Client: What surface does this minibinder cover on its target, a winged helix-turn-helix transcriptional regulator from Acidithiobacillus thiooxidans?

Target: MRFQTASVLKNIRDVEQHRVFWALIERMRLDNDFNLVIQAEIAVELDMQVQKVSRAIKELVEQGIIVKGAKHGRCCSYKLNPNMVRLMN

Starting binder: SEAEEMQEEIERAMRKFHRQLTKLAKALEEAEEEEDDDEEEEEELEKALQEAADAALVLANKFEDYIEKNPDSSSTYLVIVAYLRNFVRSLQ

Predicted structure:
């Protein structure tokens, strides 16, 4: 499969979103309950700027992939959107 | 037990996929920094994309195998499978 330059540039942001998504999955233990997310920890783990982590999470919420929960101090909780399977079909 | 073995397979496949995403991120950053069409860099990017897609498919298959043998797990793991298959589709 061959990719063009325009597709490559679009995919940079998508890959950052995917990396953040998998960091969230690793934290959720797959029981799909709200989990407090410390974005700075993800930023350190992925060697990403915290602003990019924050943007990726915002986009995942906007796309309906994850659901934003209650705020605890400066951190919010998140979980997988249980309806995402229906939206993706 | 079989369930423990399947979970270990999922964990290994997940670590592999995460490594391929990291490699892909680096390849994309390097491609963005290039001013001209570098055939070697383009080939490395295509390889990284294919490797990430392959790892995503392996991981999706492992989750599907787990779902088949453990039907009570289906809602969360189905979301993950859908995400992985969509990831692969977006690369094609």
């Amino acid at each position: 499969m061959r990719f063009q330059t325009a597709s490559v540039l679009k995919n940079i942001r998508d890959v950052e979103q995917h990396r953040v998504f998998w960091a969230l999955i690793e934290r959720m233990r797959l029981d799909n309950d709200f989990n407090l997310v410390i974005q700075a920890e993800i930023a350190v783990e992925l060697d990403m700027q915290v602003q990019k982590v924050s943007r990726a999470i915002k986009e995942l919420v906007e796309q309906g992939i994850i659901v934003k929960g209650a705020k605890h101090g400066r951190c919010c909780s998140y979980k997988l959107n249980p309806n995402m399977v229906r939206l993706m079909n | 037990s079989e369930a423990e073995e399947m979970q270990e397979e999922i964990e290994r496949a997940m670590r592999k996929f995460h490594r391929q995403l990291t490699k892909l991120a680096k390849a994309l950053e390097e491609a963005e920094e290039e001013e001209d069409d570098d055939e070697e860099e383009e080939e490395e990017l295509e390889k990284a994309l294919q490797e990430a897609a392959d790892a995503a498919l392996v991981l999706a298959n492992k989750f599907e195998d787990y779902i088949e043998k453990n039907p009570d797990s289906s809602s969360t793991y189905l979301v993950i499978v859908a995400y992985l298959r969509n990831f692969v589709r977006s690369l094609q």

Consultant: Its three helices cover the target's helical face from V8 to E26, plus F3, L30 and the patch from L80 to M88. Every structure and binding outcome here is computed, not measured.

Client: Step one is L28E with E42L. Binder L28 touches target V8, N11, I12 and V15, and E42 pairs with target R2. How would affinity compare?

Consultant: Predicted affinity is comparable to the reference, meaning the best design so far; mutations carry forward only when they improve on it. E28 keeps only target I12, and L42 meets target T5, suggesting the lost contacts are dispensable here.

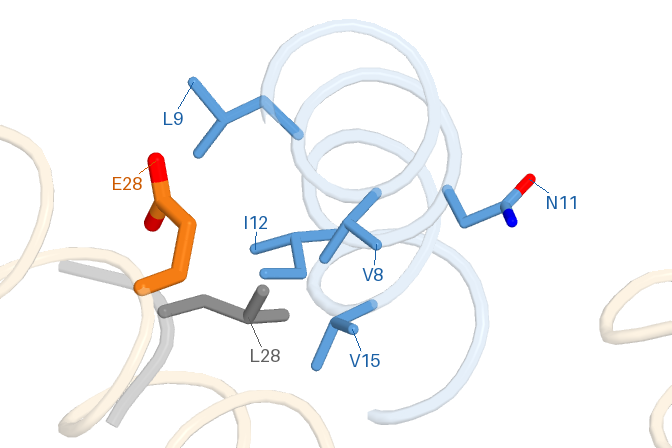
L28E near target V8, N11, I12 and V15, with the old side chain gray, the new orange and target residues blue. Dashes in these pictures mark polar contacts in a single prediction; the text counts only contacts that most of the models share.

Client: Which way does binding move with M14L and E32A? M14 meets target W22, and E32 target L9 and I12.

Consultant: Neither way, as modelled. L14 adds target E26, while A32 only grazes its neighbours. Leucine seems an adequate stand-in for methionine against target W22.

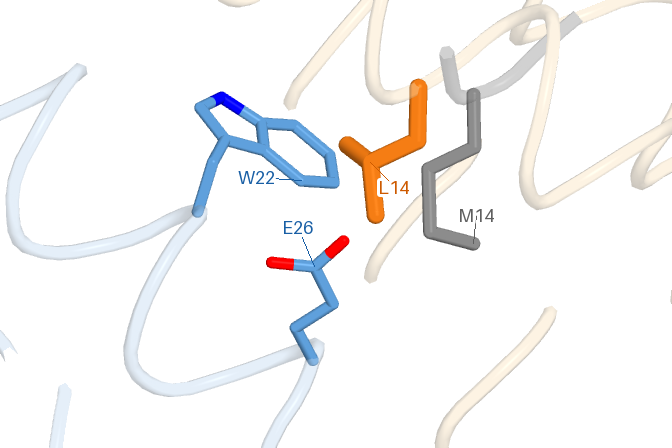
M14L beside target W22 and E26.

Client: Do T22D and I80L strengthen or weaken binding? T22 grazes target R19; I80 touches target W22, I25 and L30.

Consultant: They are predicted to strengthen it, and both mutations are kept. D22 forms a salt bridge with target R19, and binder L80 adds target F21 and L80. Charge pairing, fuller hydrophobic packing or both may help.

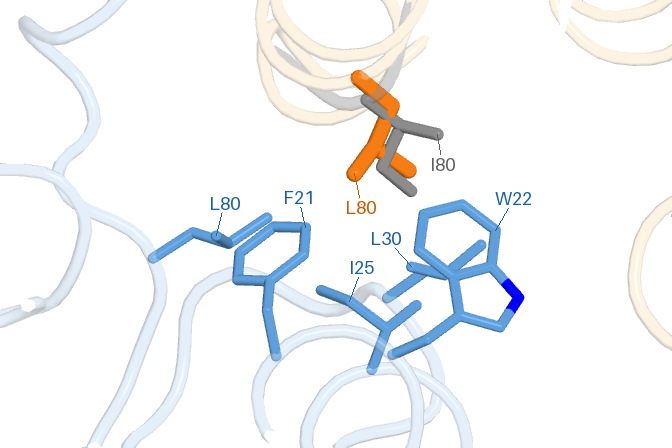
I80L among target F21, W22, I25, L30 and L80.

Client: Imagine L28I with E32D. Both old residues touch target I12, and L28 also target V8 and V15.

Consultant: Expected affinity is roughly unchanged. I28 loses target V15 and D32 only brushes target L9, so this edge seems tolerant.

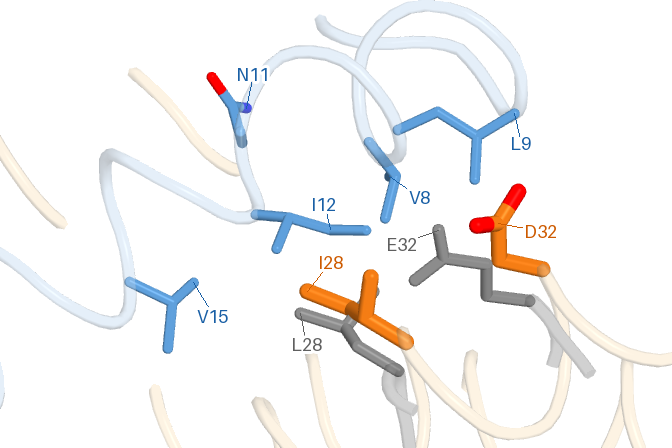
L28I and E32D near target V8, L9, I12 and V15.

Client: Which direction for the next step, L24G with Y83L? L24 touches target V15; Y83 hydrogen-bonds to target H18 and contacts target F21, W22 and M88.

Consultant: Downward, in the prediction. No reliable bound arrangement emerges, but glycine may destabilize the helix, and leucine cannot supply tyrosine's hydrogen bond.

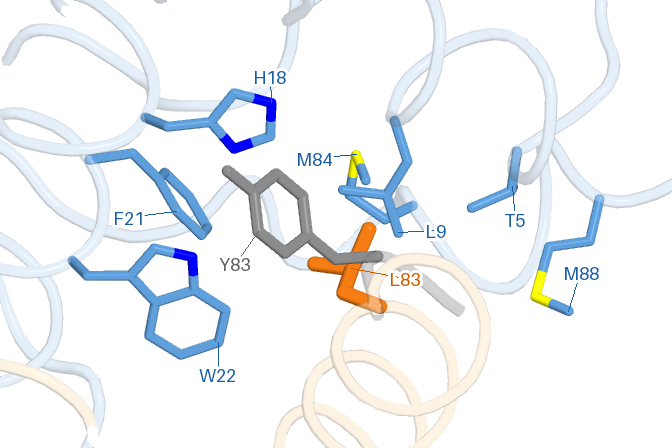
Y83L with target H18, F21, W22 and M88.

Client: Do A31V, E32A and S73A strengthen or weaken binding? Only E32 has a steady partner, target I12.

Consultant: They are predicted to strengthen it and join the reference. V31 and A32 merely skim target V8, and A73 has no lasting contact, so contacts hardly explain the gain.

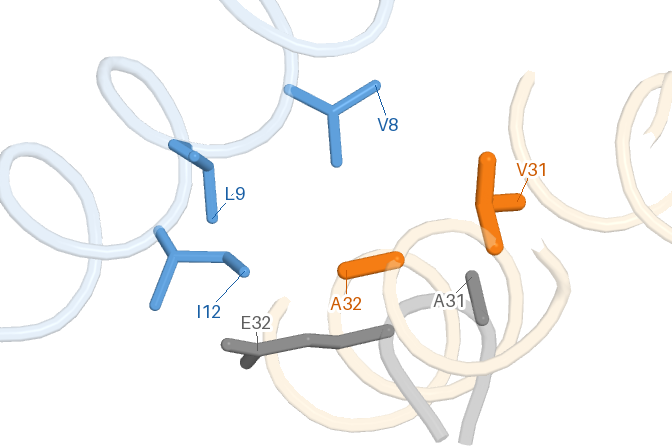
A31V and E32A near target V8, L9 and I12.

Client: How would L28I, L49A and F87Y compare? L28 touches target N11, I12 and V15, L49 target F3, and F87 target H18.

Consultant: Predicted affinity is lower. Y87 keeps its partner, but I28 loses target N11 and A49 loses target F3. Since L28I is tolerated in an earlier step, uncovering F3 is a plausible cause.

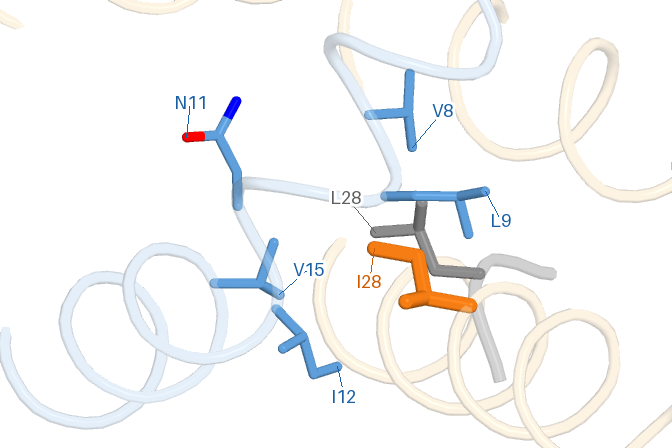
L28I beside target N11, I12 and V15.

Client: Which direction for A32W with E46V? A32 skims target V8 and I12, and E46 target M1.

Consultant: No computed change. W32 lies against target T5, V8, L9 and I12, and V46 reaches target F3. Extra contact at this edge apparently adds little.

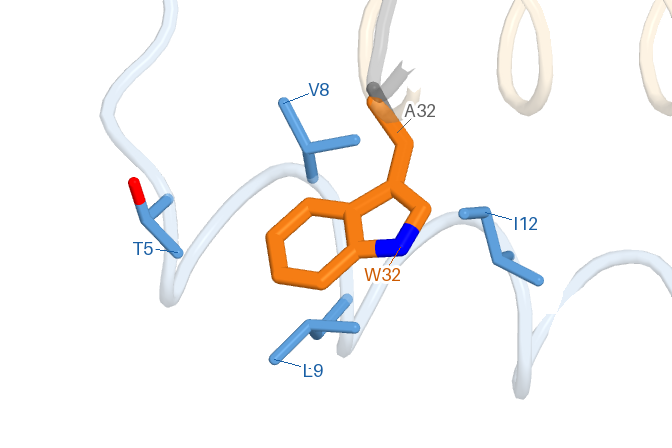
A32W with target T5, V8, L9 and I12.

Client: Stronger or weaker with T76L and Y83A? T76 touches target L30 and L80; Y83 touches target H18, F21, W22, I65, M84 and M88.

Consultant: Neither; predicted binding holds. A83 retains only target M88, L76 keeps both partners, and binder E42 pairs with target R2. That salt bridge or the more hydrophobic L76 might offset the missing ring.

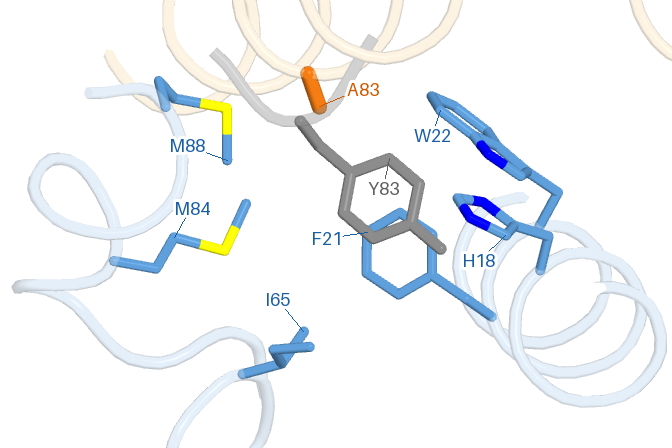
Y83A among target H18, F21, W22 and M88.

Client: Imagine a step with L21A, L45T and L91P. L21 rests on target H18 and R19, L45 on target F3, and L91 has no steady partner.

Consultant: Expected affinity is far lower. A21 scarcely reaches target H18, T45 disengages, and the binder shifts. Lost hydrophobic packing and a helix-disrupting proline could each contribute.

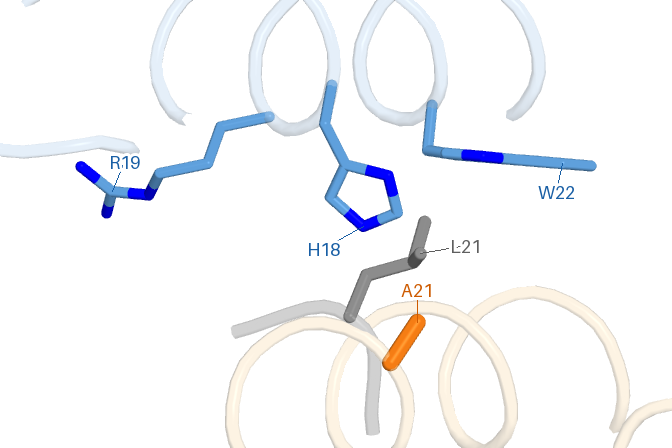
L21A near target H18, R19 and W22.

Client: Which direction for L21Y, E42N and Y83W? L21 and Y83 share target H18; E42 brushes target R2 and F3.

Consultant: Modelled binding deteriorates. Y21 hydrogen-bonds to target H18, W83 loses that bond, and N42 sits free. The binder shifts, losing contacts at target N11, I12 and V15, perhaps because the larger rings crowd the site.

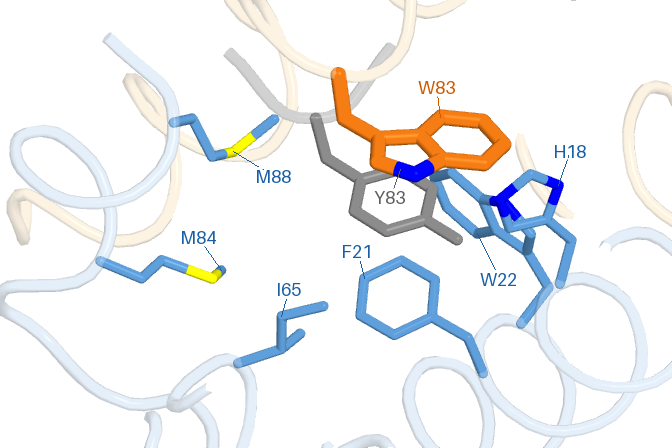
Y83W among target H18, F21, W22 and M88.

Client: Do L21E and E46G strengthen or weaken binding? L21 contacts target H18 and R19; E46 grazes target M1.

Consultant: They are predicted to weaken it greatly, leaving no dependable complex to inspect. Burying a charge at binder position 21 may be costly, and glycine may loosen the second helix.

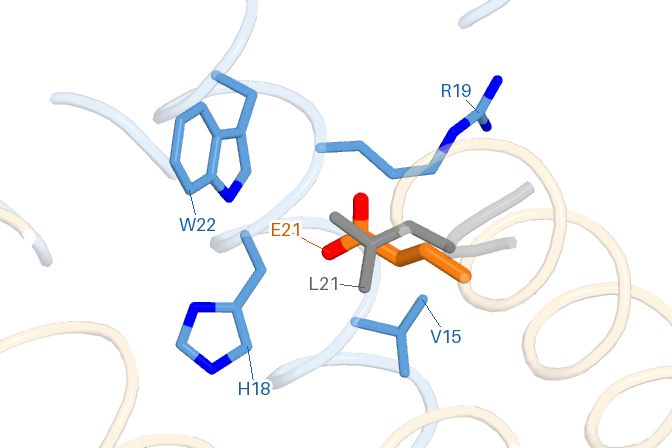
L21E with target V15, H18, R19 and W22.

Client: How would A82S with Y83A compare? A82 skims target V85 and M88; Y83 hydrogen-bonds to target H18 and fills the pocket beside it.

Consultant: Computed affinity is lower than the reference. S82 only brushes target M88, A83 faintly meets target M84 and M88, and the hydrogen bond is gone. Losing the ring may matter more without T76L, though A82S could contribute.

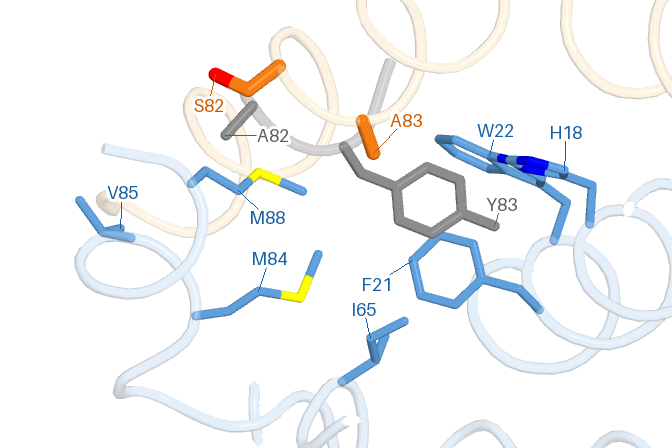
A82S and Y83A near target H18, W22, V85 and M88.

Client: Which direction for the next step, L24M with L59W? L24 touches target V15, and L59 target W22.

Consultant: Steeply downward, in the prediction. M24 keeps its partner, but binder W59 and F63 both lose target W22. The bulky new tryptophan may disrupt packing there, though neither mutation is tried alone.

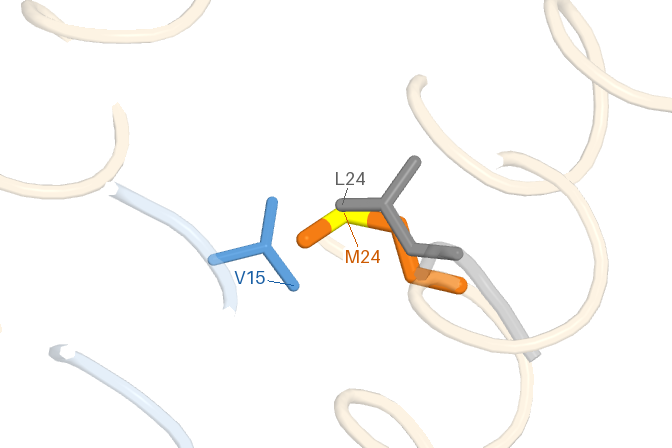
L24M beside target V15.

Client: Stronger or weaker with A25V, L28G and E46D? A25 grazes target V15 and R19, L28 covers target N11, I12 and V15, and E46 skims target M1.

Consultant: Much weaker, by prediction. V25 meets target V15, G28 keeps only faint contacts, and D46 has no steady ones. Glycine's flexibility may hurt, as may binder E29 approaching the similarly charged target E16.

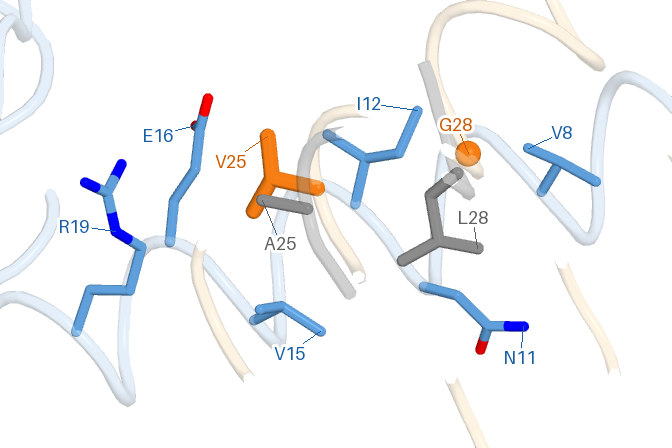
A25V and L28G near target I12, V15, E16 and R19.

Client: Imagine H18I with Y77L. Binder H18 touches target W22 and hydrogen-bonds to target E26; Y77 meets target L30.

Consultant: Predicted affinity is higher, making this the reference. I18 keeps target W22, L77 keeps target L30, binder Q7 and I10 also reach L30, and binder E11 pairs with target R29. Those additions or a more hydrophobic surround for W22 may help.

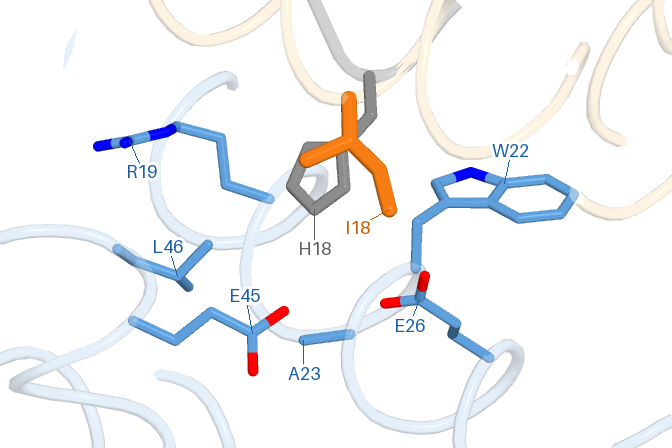
H18I near target R19, W22 and E26.

Client: Which direction for L80V with A82I? Binder L80 touches target F21, W22, I25 and L80; A82 grazes target M88.

Consultant: Sharply downward, as modelled. I82 engages target M88, but V80 retains only target W22. Valine may be too short for this pocket, though A82I could share the blame.

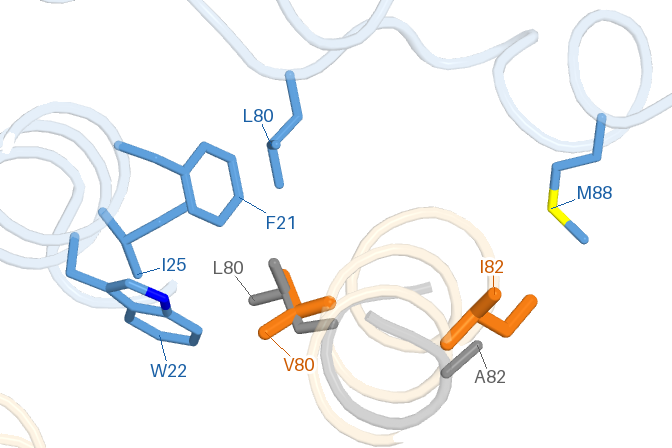
L80V and A82I among target F21, W22, I25, L80 and M88.

Client: Do M14L, T76L and L77Y strengthen or weaken binding? M14 touches target W22, I25 and E26, T76 target N32 and L80, and L77 target L30.

Consultant: They are predicted to strengthen it and are kept. L14 retains target W22, Y77 retains target L30, and binder S74 hydrogen-bonds to that residue's backbone. L76 covers target L30, L80 and P82, plausibly suiting this nonpolar patch, though its effect is not isolated.

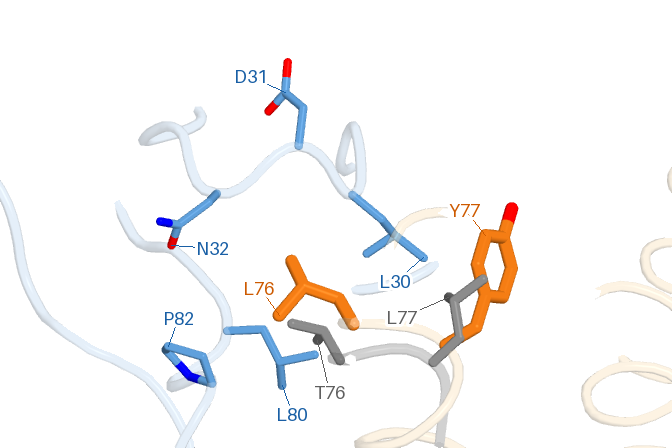
T76L and L77Y near target L30, N32, L80 and P82.

Client: Which design is best overall?

Consultant: This reference, predicted to bind far better than the start. It carries M14L, H18I, T22D, A31V, E32A, S73A, T76L and I80L.

Final binder: SEAEEMQEEIERALRKFIRQLDKLAKALEEVAEEEDDDEEEEEELEKALQEAADAALVLANKFEDYIEKNPDASSLYLVLVAYLRNFVRSLQ

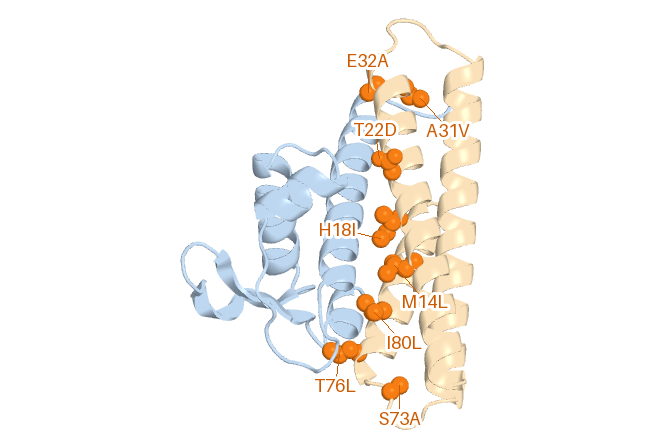
The final complex, with the target pale blue, the binder pale orange and side chains differing from the start as orange spheres.

Client: What does this target want from a binder?

Consultant: The predictions favor hydrophobic residues around target W22, from binder positions 14, 17, 18, 59, 63, 80 and 84. They favor leucines at 21, 76 and 80, aspartate at 22 opposite target R19, and nonpolar cover for target F3 and V15. Tyrosine at 83 suits target H18, although one combination tolerates its loss. They disfavor combinations that shrink 21 or 80, charge 21, put bulkier rings at 21, 59 or 83, or place glycine or proline in the helices.